Target, a STAS domain-containing protein: MTTKLAVRNPGVLELIGNVDRDTVPELWKNIQSVNFDLPEMELALDKVKRFDSAGLVMLIHLLEHAKNRKCHIMLSFVPDELKILFQLYNVESVIEKHI

Starting binder, an 83-residue minibinder: MEELEEALENFIDNPEEAAFQFLEALLNVLREEGVSEEEADQILAVYIRFYLAMRKAPPSSRRRLLRRYLRRMRRLFRAFRRR

Modelled complex:
């Protein structure tokens, strides 16, 4: 299974595969190739197989990266396991603007 | 660990840009150190709190926050080492 960030549709990005400690370093490098030139984009999570704490940290940095380019990301299809991580790491106040 | 401390100096001037580059370095060090899943979770939890604090802090507070984070991170890595 290849982990990637891809364009699903105009204005819609998707994460695919495992988003965890093992896959995030390469995935994060590839973020630079993604264009965040719209004022709002969707990030679909329905094809993510696994999130861990590294995946959560990467997600927060991705939201911040897009915001710096004046692109607000809205998350869709947020898995229950990721919602648990939001609570565990006390980042609900950061994430609530993106759900 | 020492390479991470040098990379963390970049947070003083521009936390957002520094964070963009730092995440890969941090995860690579965690892999090289062979830390357990639980140990990685501890490091990452402390890191995200540091980042969120740095994001909100006035520039004058950044060095104090960095020093506090470095002390905690060093303590955690010491606890993980086998001797």
């Amino acid at each position: 299974m290849t982990t990637k960030l891809a364009v699903r549709n105009p204005g819609v990005l998707e994460l695919i595969g495992n988003v965890d400690r093992d896959t995030v370093p390469e995935l994060w490098k590839n973020i630079q190739s993604v264009n965040f030139d719209l004022p709002e984009m969707e990030l679909a999570l329905d094809k993510v197989k696994r999130f861990d704490s590294a995946g959560l940290v990467m997600l927060i940095h991705l939201l911040e990266h897009a915001k710096n380019r004046k692109c607000h990301i809205m998350l869709s299809f947020v898995p229950d396991e990721l919602k648990i991580l939001f609570q565990l790491y006390n980042v609900e106040s950061v994430i609530e603007k993106h759900i | 660990m020492e390479e991470l401390e040098e990379a963390l100096e970049n947070f003083i001037d521009n936390p957002e840009e520094a964070a963009f580059q730092f995440l890969e370095a941090l995860l690579n060090v965690l892999r090289e150190e062979g830390v357990s899943e639980e140990e990685a979770d501890q490091i990452l939890a402390v890191y995200i709190r540091f980042y969120l604090a740095m994001r909100k802090a006035p520039p004058s507070s950044r060095r104090r926050l960095l020093r506090r984070y470095l002390r905690r991170m060093r303590r955690l890595f010491r606890a993980f080492r086998r001797r």

The target's site is mostly helical. It offers nonpolar side chains (V24, P25, W28, A54, V57, M58, I60, V91) alongside polar or charged ones (R21, S53, H61, E64, N68, Y89). The binder meets it mainly with helices 2 and 3, and every substitution is in the binder. All structures and binding effects here are computed predictions, not measurements.

## Design 1

Is S36->T with I48->L deleterious to binding?

Prediction: No, it is advantageous, and this becomes the running best. Leucine in helix 3 keeps isoleucine's contacts with the target's V57 and I60 and adds Y89 and V91, so its shape may suit this nonpolar patch better. Loop position 36 only grazes the target's R21 either way, though neither substitution is tested alone.

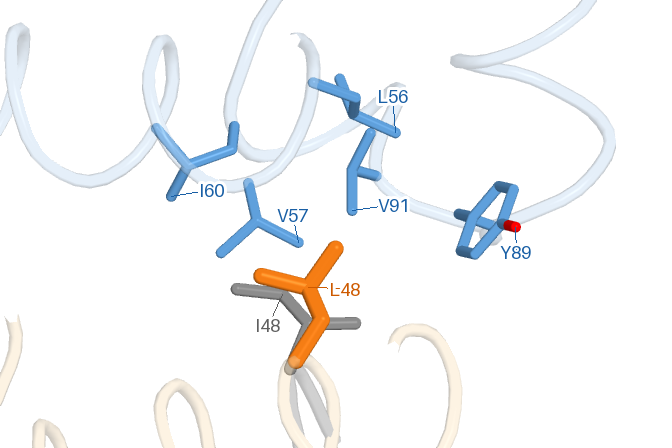
I48->L beside the target's V57, I60, Y89 and V91, with the old side chain gray, the new one orange and target residues blue. Only one of the repeated predictions is pictured each time, with dashes for its possible hydrogen bonds; the text goes by what most predictions agree on, which may be fewer bonds.

## Design 2

Is binding lost with F20->M and E24->I?

Prediction: No, it is gained, and both substitutions join the running best. In helix 2, flexible M20 keeps phenylalanine's contact with the target's W28 and also reaches H61. Position 24 trades a salt bridge with the target's K29 for packing against P25 and W28, which suggests that nonpolar cover suits this surface.

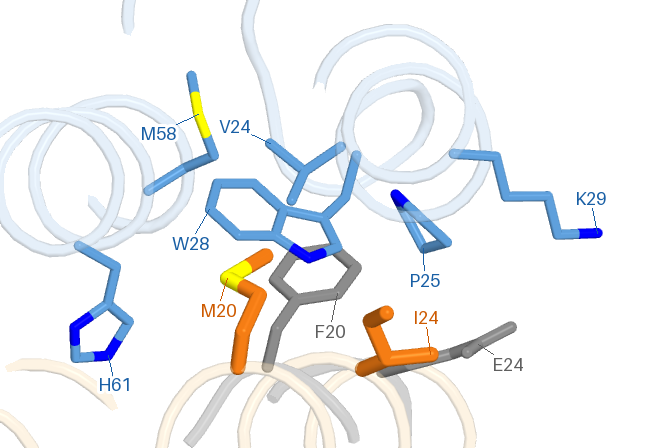
F20->M and E24->I near the target's P25, W28, K29 and H61.

## Design 3

Are A19->P and L23->E likely to strengthen binding?

Prediction: No, they are probably neutral, and neither is kept. Proline touches the target's H61 as alanine does. L23 lies against the target's V57, M58 and H61; glutamate retains V57 and hydrogen-bonds to the M58 backbone, perhaps offsetting the lost packing.

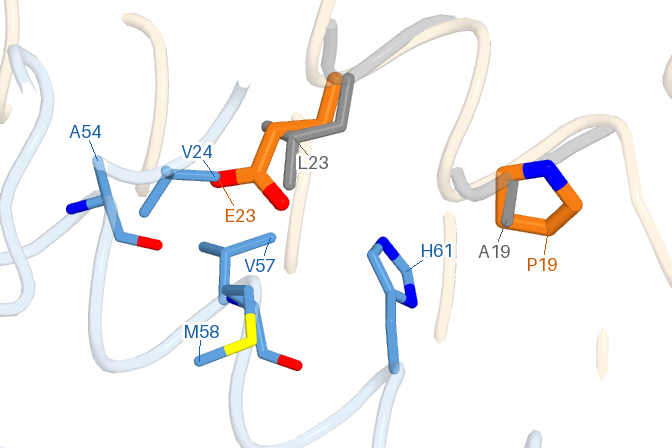
L23->E and A19->P near the target's V57, M58 and H61.

## Design 4

Is E37->I with L48->F deleterious to binding?

Prediction: Yes, severely. The model cannot place this binder reliably, so there are no new contacts to read. Isoleucine cannot form E37's salt bridge with the target's R50, and phenylalanine may be too bulky for leucine's place among V57, I60 and V91.

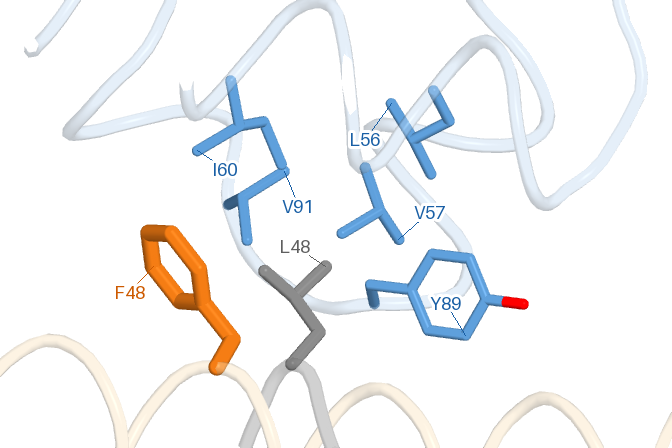
L48->F with the target's V57, I60, Y89 and V91.

## Design 5

Is binding lost with D41->Y and Y47->L?

Prediction: Yes, it declines sharply. In helix 3, Y41 gives up aspartate's hydrogen bond to the target's S53 and reaches L88 and Y89 instead. Y47 packs against the target's V57 and H61 and hydrogen-bonds to H61, whereas leucine only brushes V57. The new contacts apparently cannot repay these losses.

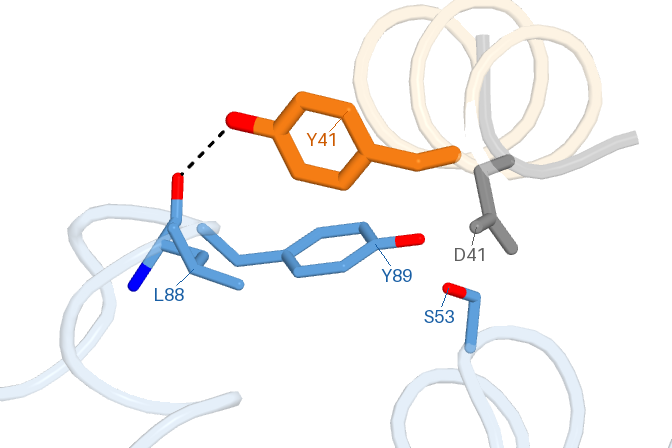
D41->Y near the target's S53, L88 and Y89.

## Design 6

Are D41->E and L48->K likely to strengthen binding?

Prediction: No, they probably weaken it greatly. E41 keeps the hydrogen bond to the target's S53 and adds one to Y89. Lysine bonds to the backbone of that same Y89 but abandons leucine's contacts with V57 and I60. Putting a charge in this nonpolar patch is the likelier cost.

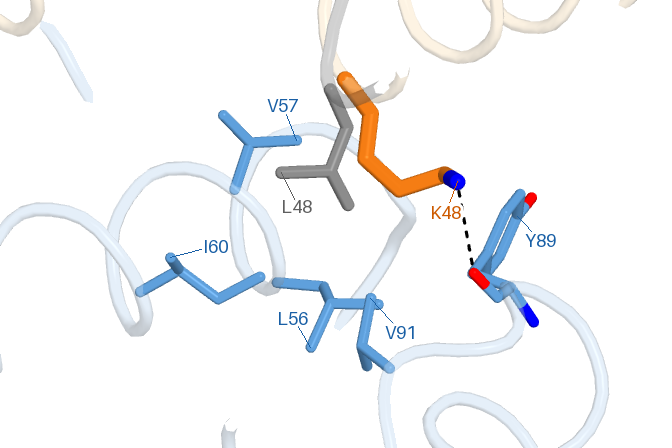
L48->K beside the target's V57, I60, Y89 and V91.

## Design 7

Is F22->V with S61->E deleterious to binding?

Prediction: No, it is neutral, and the running best stands. Neither position, in helices 2 and 4 respectively, makes lasting contact with the target before or after, which probably explains the tolerance.

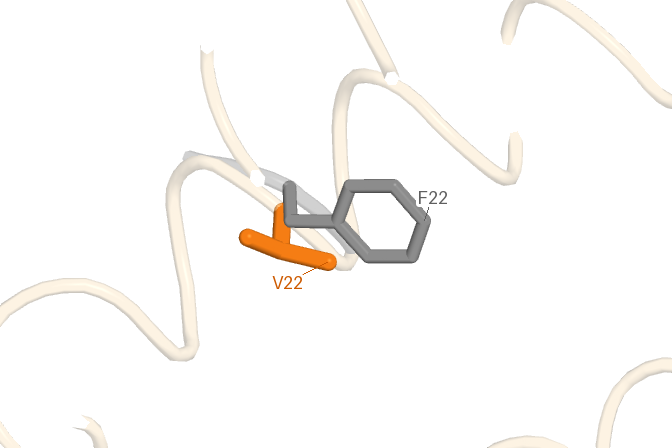
F22->V, with no target residue close enough to draw.

## Design 8

Is binding lost with E16->N and L44->V?

Prediction: No, it is preserved, without a gain to carry forward. Asparagine in the loop removes a like charge near the target's E64 but loses a hydrogen bond to N68. In helix 3, valine touches the target's S53 and V57 where leucine touches S53 and A54. Both look like even trades.

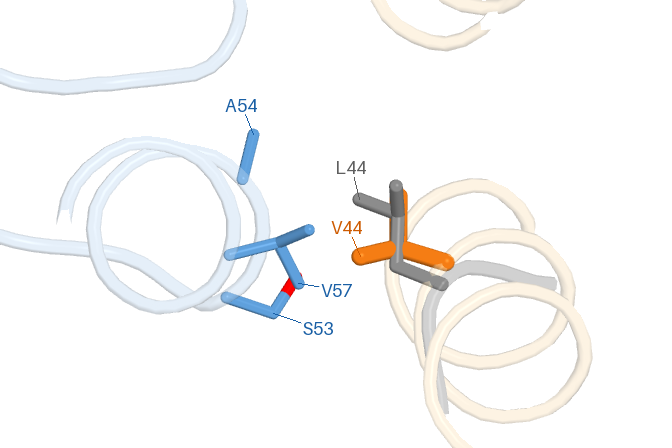
L44->V beside the target's S53, A54 and V57.

## Design 9

Are M20->V and L27->W likely to strengthen binding?

Prediction: No, they probably weaken it considerably. The shorter V20 loses the target's H61. In helix 2, L27 fits among the target's R21, V24, P25 and A54; tryptophan exchanges R21 and A54 for W28 and M58. The binder's L23 also loses V57 and M58, as though the large ring displaces it.

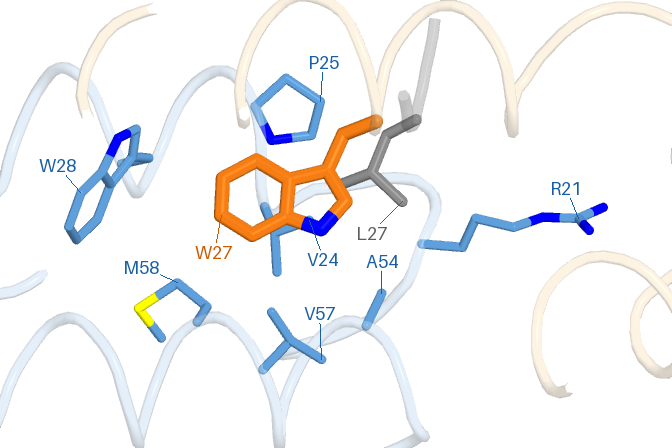
L27->W near the target's R21, V24, P25, W28, A54 and M58.

## Design 10

Are M20->F, L23->S and V35->F deleterious to binding?

Prediction: Yes, strongly. F20 touches the target's W28 and Q32 but misses H61, and serine scarcely reaches the V57 and H61 that leucine covers. In the loop, F35 loses valine's backbone hydrogen bond to the target's R21. Any of these losses could contribute.

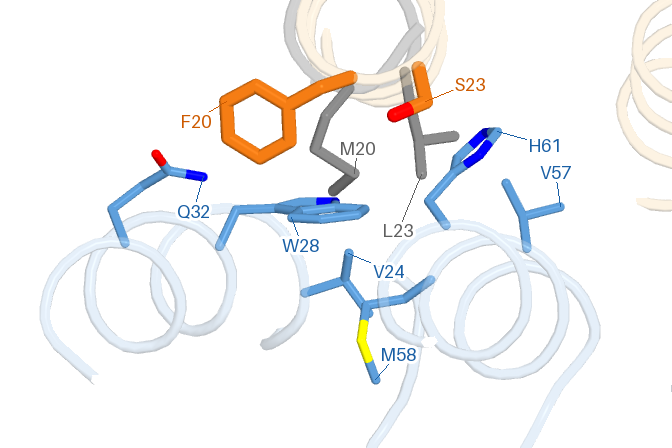
M20->F and L23->S near the target's W28, Q32, V57 and H61.

## Design 11

Is binding lost with A19->I and L23->M?

Prediction: Yes, it declines. Isoleucine keeps alanine's contact with the target's H61. Methionine holds V57 but exchanges M58 and H61 for A54 on the target, suggesting that nonpolar character alone is not enough at position 23.

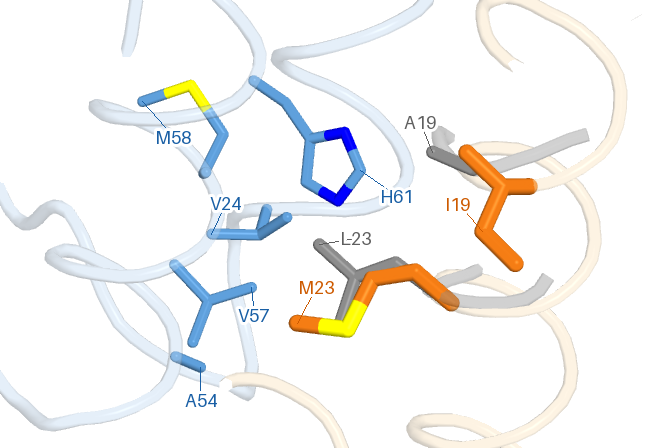
L23->M and A19->I near the target's A54, V57, M58 and H61.

## Design 12

Are L23->F and A40->P likely to strengthen binding?

Prediction: No, they probably weaken it. Phenylalanine keeps the target's V57 and M58 and adds A54, but loses H61. Proline loses alanine's contact with the target's R21 and, lacking a backbone NH, may disturb helix 3.

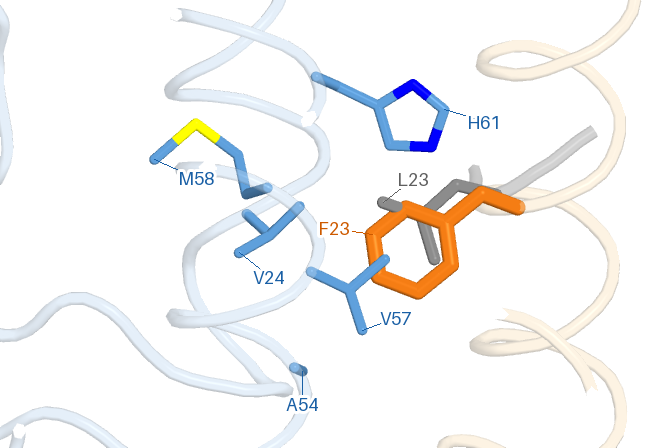
L23->F beside the target's A54, V57, M58 and H61.

## Design 13

Is I24->H with E37->Q deleterious to binding?

Prediction: No, it is neutral, and neither is adopted. Histidine keeps the target's P25 but loses W28. Glutamine swaps the salt bridge with the target's R50 for a hydrogen bond to R21, so that bridge appears dispensable.

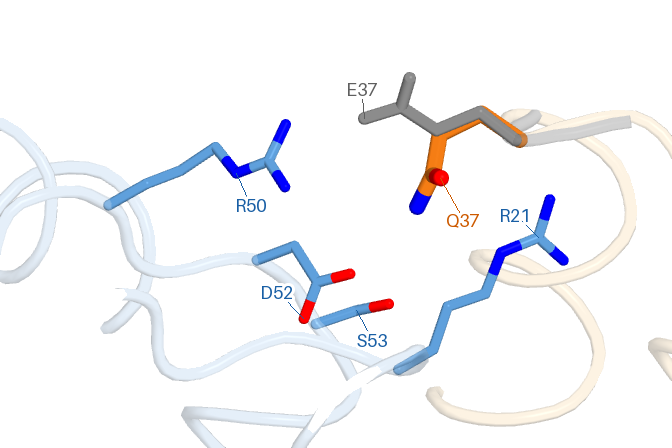
E37->Q near the target's R21, R50 and D52.

## Design 14

Is binding lost with Y47->S, L48->P and R55->K?

Prediction: Yes, it falls steeply. Serine loses all of tyrosine's contacts with the target's V57 and H61. Proline retains only V57 from leucine's patch and may kink helix 3. Lysine preserves arginine's salt bridge with the target's E64, making it the least likely cause.

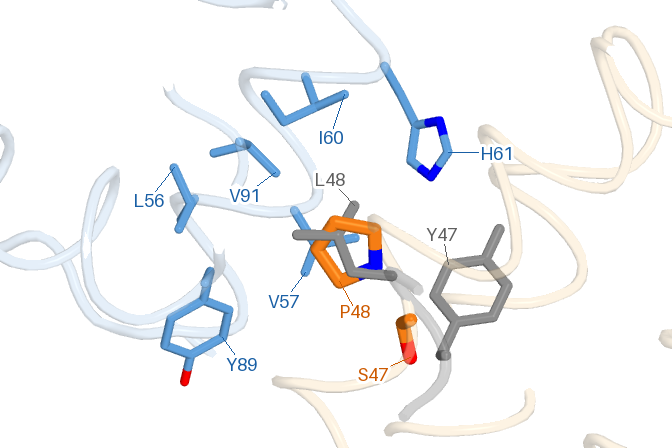
L48->P and Y47->S near the target's V57, I60, H61 and V91.

## Design 15

Are M20->Y, V35->D and E37->Y likely to strengthen binding?

Prediction: No, they probably weaken it markedly. Y20, like phenylalanine, touches the target's W28 and Q32 and misses H61. D35 loses the backbone hydrogen bond to the target's R21, and Y37 rests against D52 instead of pairing with R50. The blame cannot be divided among them.

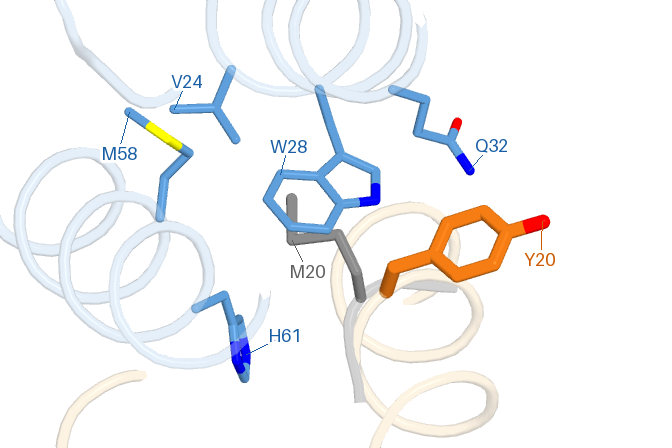
M20->Y near the target's W28, Q32 and H61.

## Design 16

Are A19->P, R55->Q and L70->R deleterious to binding?

Prediction: No, they are advantageous, and all three enter the running best. P19 still touches the target's H61, and position 70 in helix 4 stays off the interface. Glutamine gives up the salt bridge with the target's E64 but removes a positive charge near K67. The binder's E16 and Y51 gain packing against the target's N68 and I60, but they also do so in neutral design 3, so the contacts do not fully explain the gain.

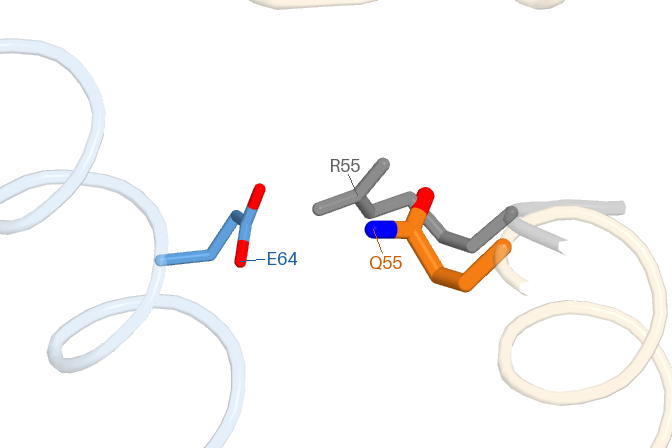
R55->Q beside the target's E64.

## Design 17

Is binding lost with L23->F, L27->E and V35->P?

Prediction: Yes, it declines. F23 again misses the target's H61, and P35 loses the backbone hydrogen bond to R21. Glutamate forms a salt bridge with that arginine, but this seems poor compensation for leucine's packing against the target's V24, P25 and A54.

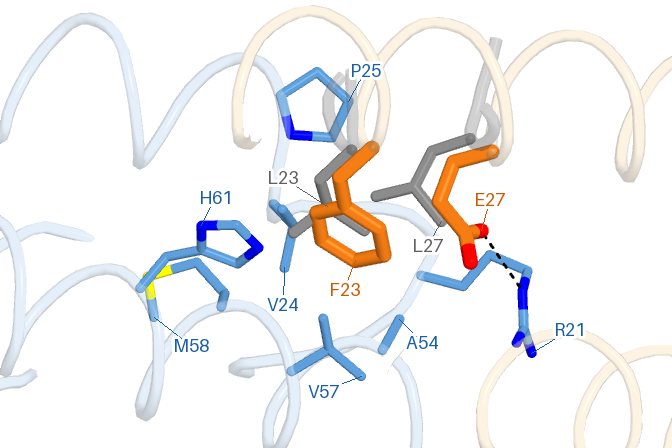
L23->F and L27->E near the target's R21, V24, P25, A54 and H61.

## Design 18

Are E16->S and N28->Q likely to strengthen binding?

Prediction: No, they are probably neutral, and the running best is unchanged. Serine loosens the contact with the target's N68, and glutamine loses asparagine's faint touch on P25. Both contacts appear peripheral.

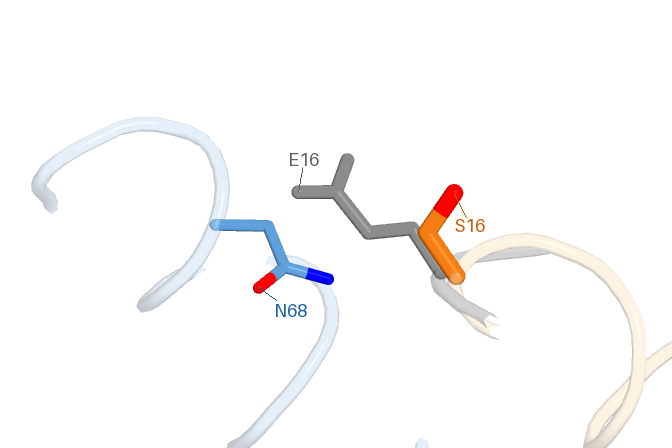
E16->S beside the target's N68.

## Design 19

Are L23->K, L27->Q and L30->F deleterious to binding?

Prediction: Yes, severely. Lysine leaves the target's V57, M58 and H61 for V24 and W28, while glutamine keeps only P25 of L27's partners. Position 30 only skims the target's R21 either way, so replacing the other two leucines with polar residues is the likelier cause.

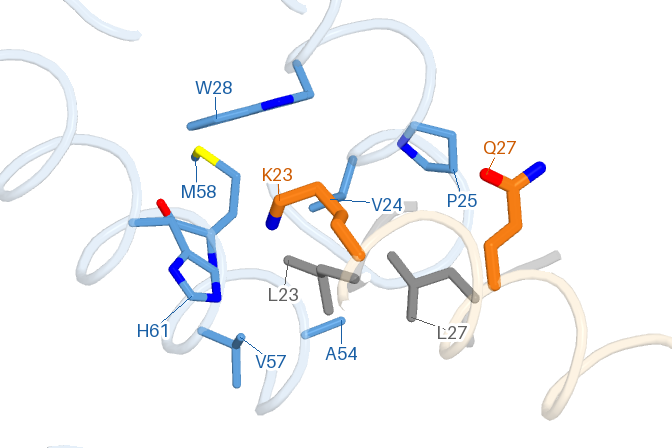
L23->K and L27->Q near the target's V24, P25, W28, V57, M58 and H61.

## What this target wants

The best overall is design 16, predicted to bind far better than the start, with a confidently modelled interface. It carries A19->P, F20->M, E24->I, S36->T, I48->L, R55->Q and L70->R.

Final sequence: MEELEEALENFIDNPEEAPMQFLIALLNVLREEGVTEEEADQILAVYLRFYLAMQKAPPSSRRRLLRRYRRRMRRLFRAFRRR

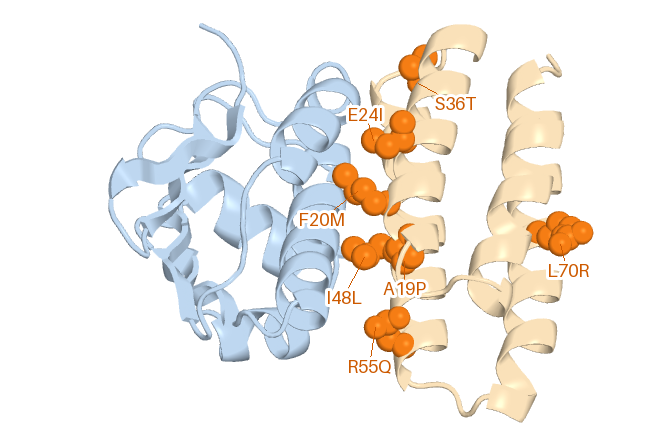
The final complex, with the target pale blue, the binder pale orange and side chains that differ from the start as orange spheres.

The predictions favor medium-sized nonpolar side chains at the heart of the interface, although substitutions come in groups and individual roles remain inferences. In helix 2, that means M20 across the target's W28, M58 and H61, L23 against V57, M58 and H61, I24 against P25 and W28, and L27 among R21, V24, P25 and A54. In helix 3, it means L48 against the target's V57, I60, Y89 and V91.

Around these, the predictions favor keeping Y47, which both packs against and hydrogen-bonds to the target's H61, along with D41's hydrogen bond to S53 and the contacts of V35 and A40 with R21. Binder positions 16, 22, 28, 44 and 61 look more forgiving, and the salt bridges from 24, 37 and 55 seem expendable.

They disfavor aromatic rings at binder positions 20, 23, 27 and 48, shortening Y47, and proline at 35, 40 or 48. Polar or charged replacements for L23, L27 and L48 also accompany weaker predicted binding, except for glutamate at 23, which appears tolerated alongside P19.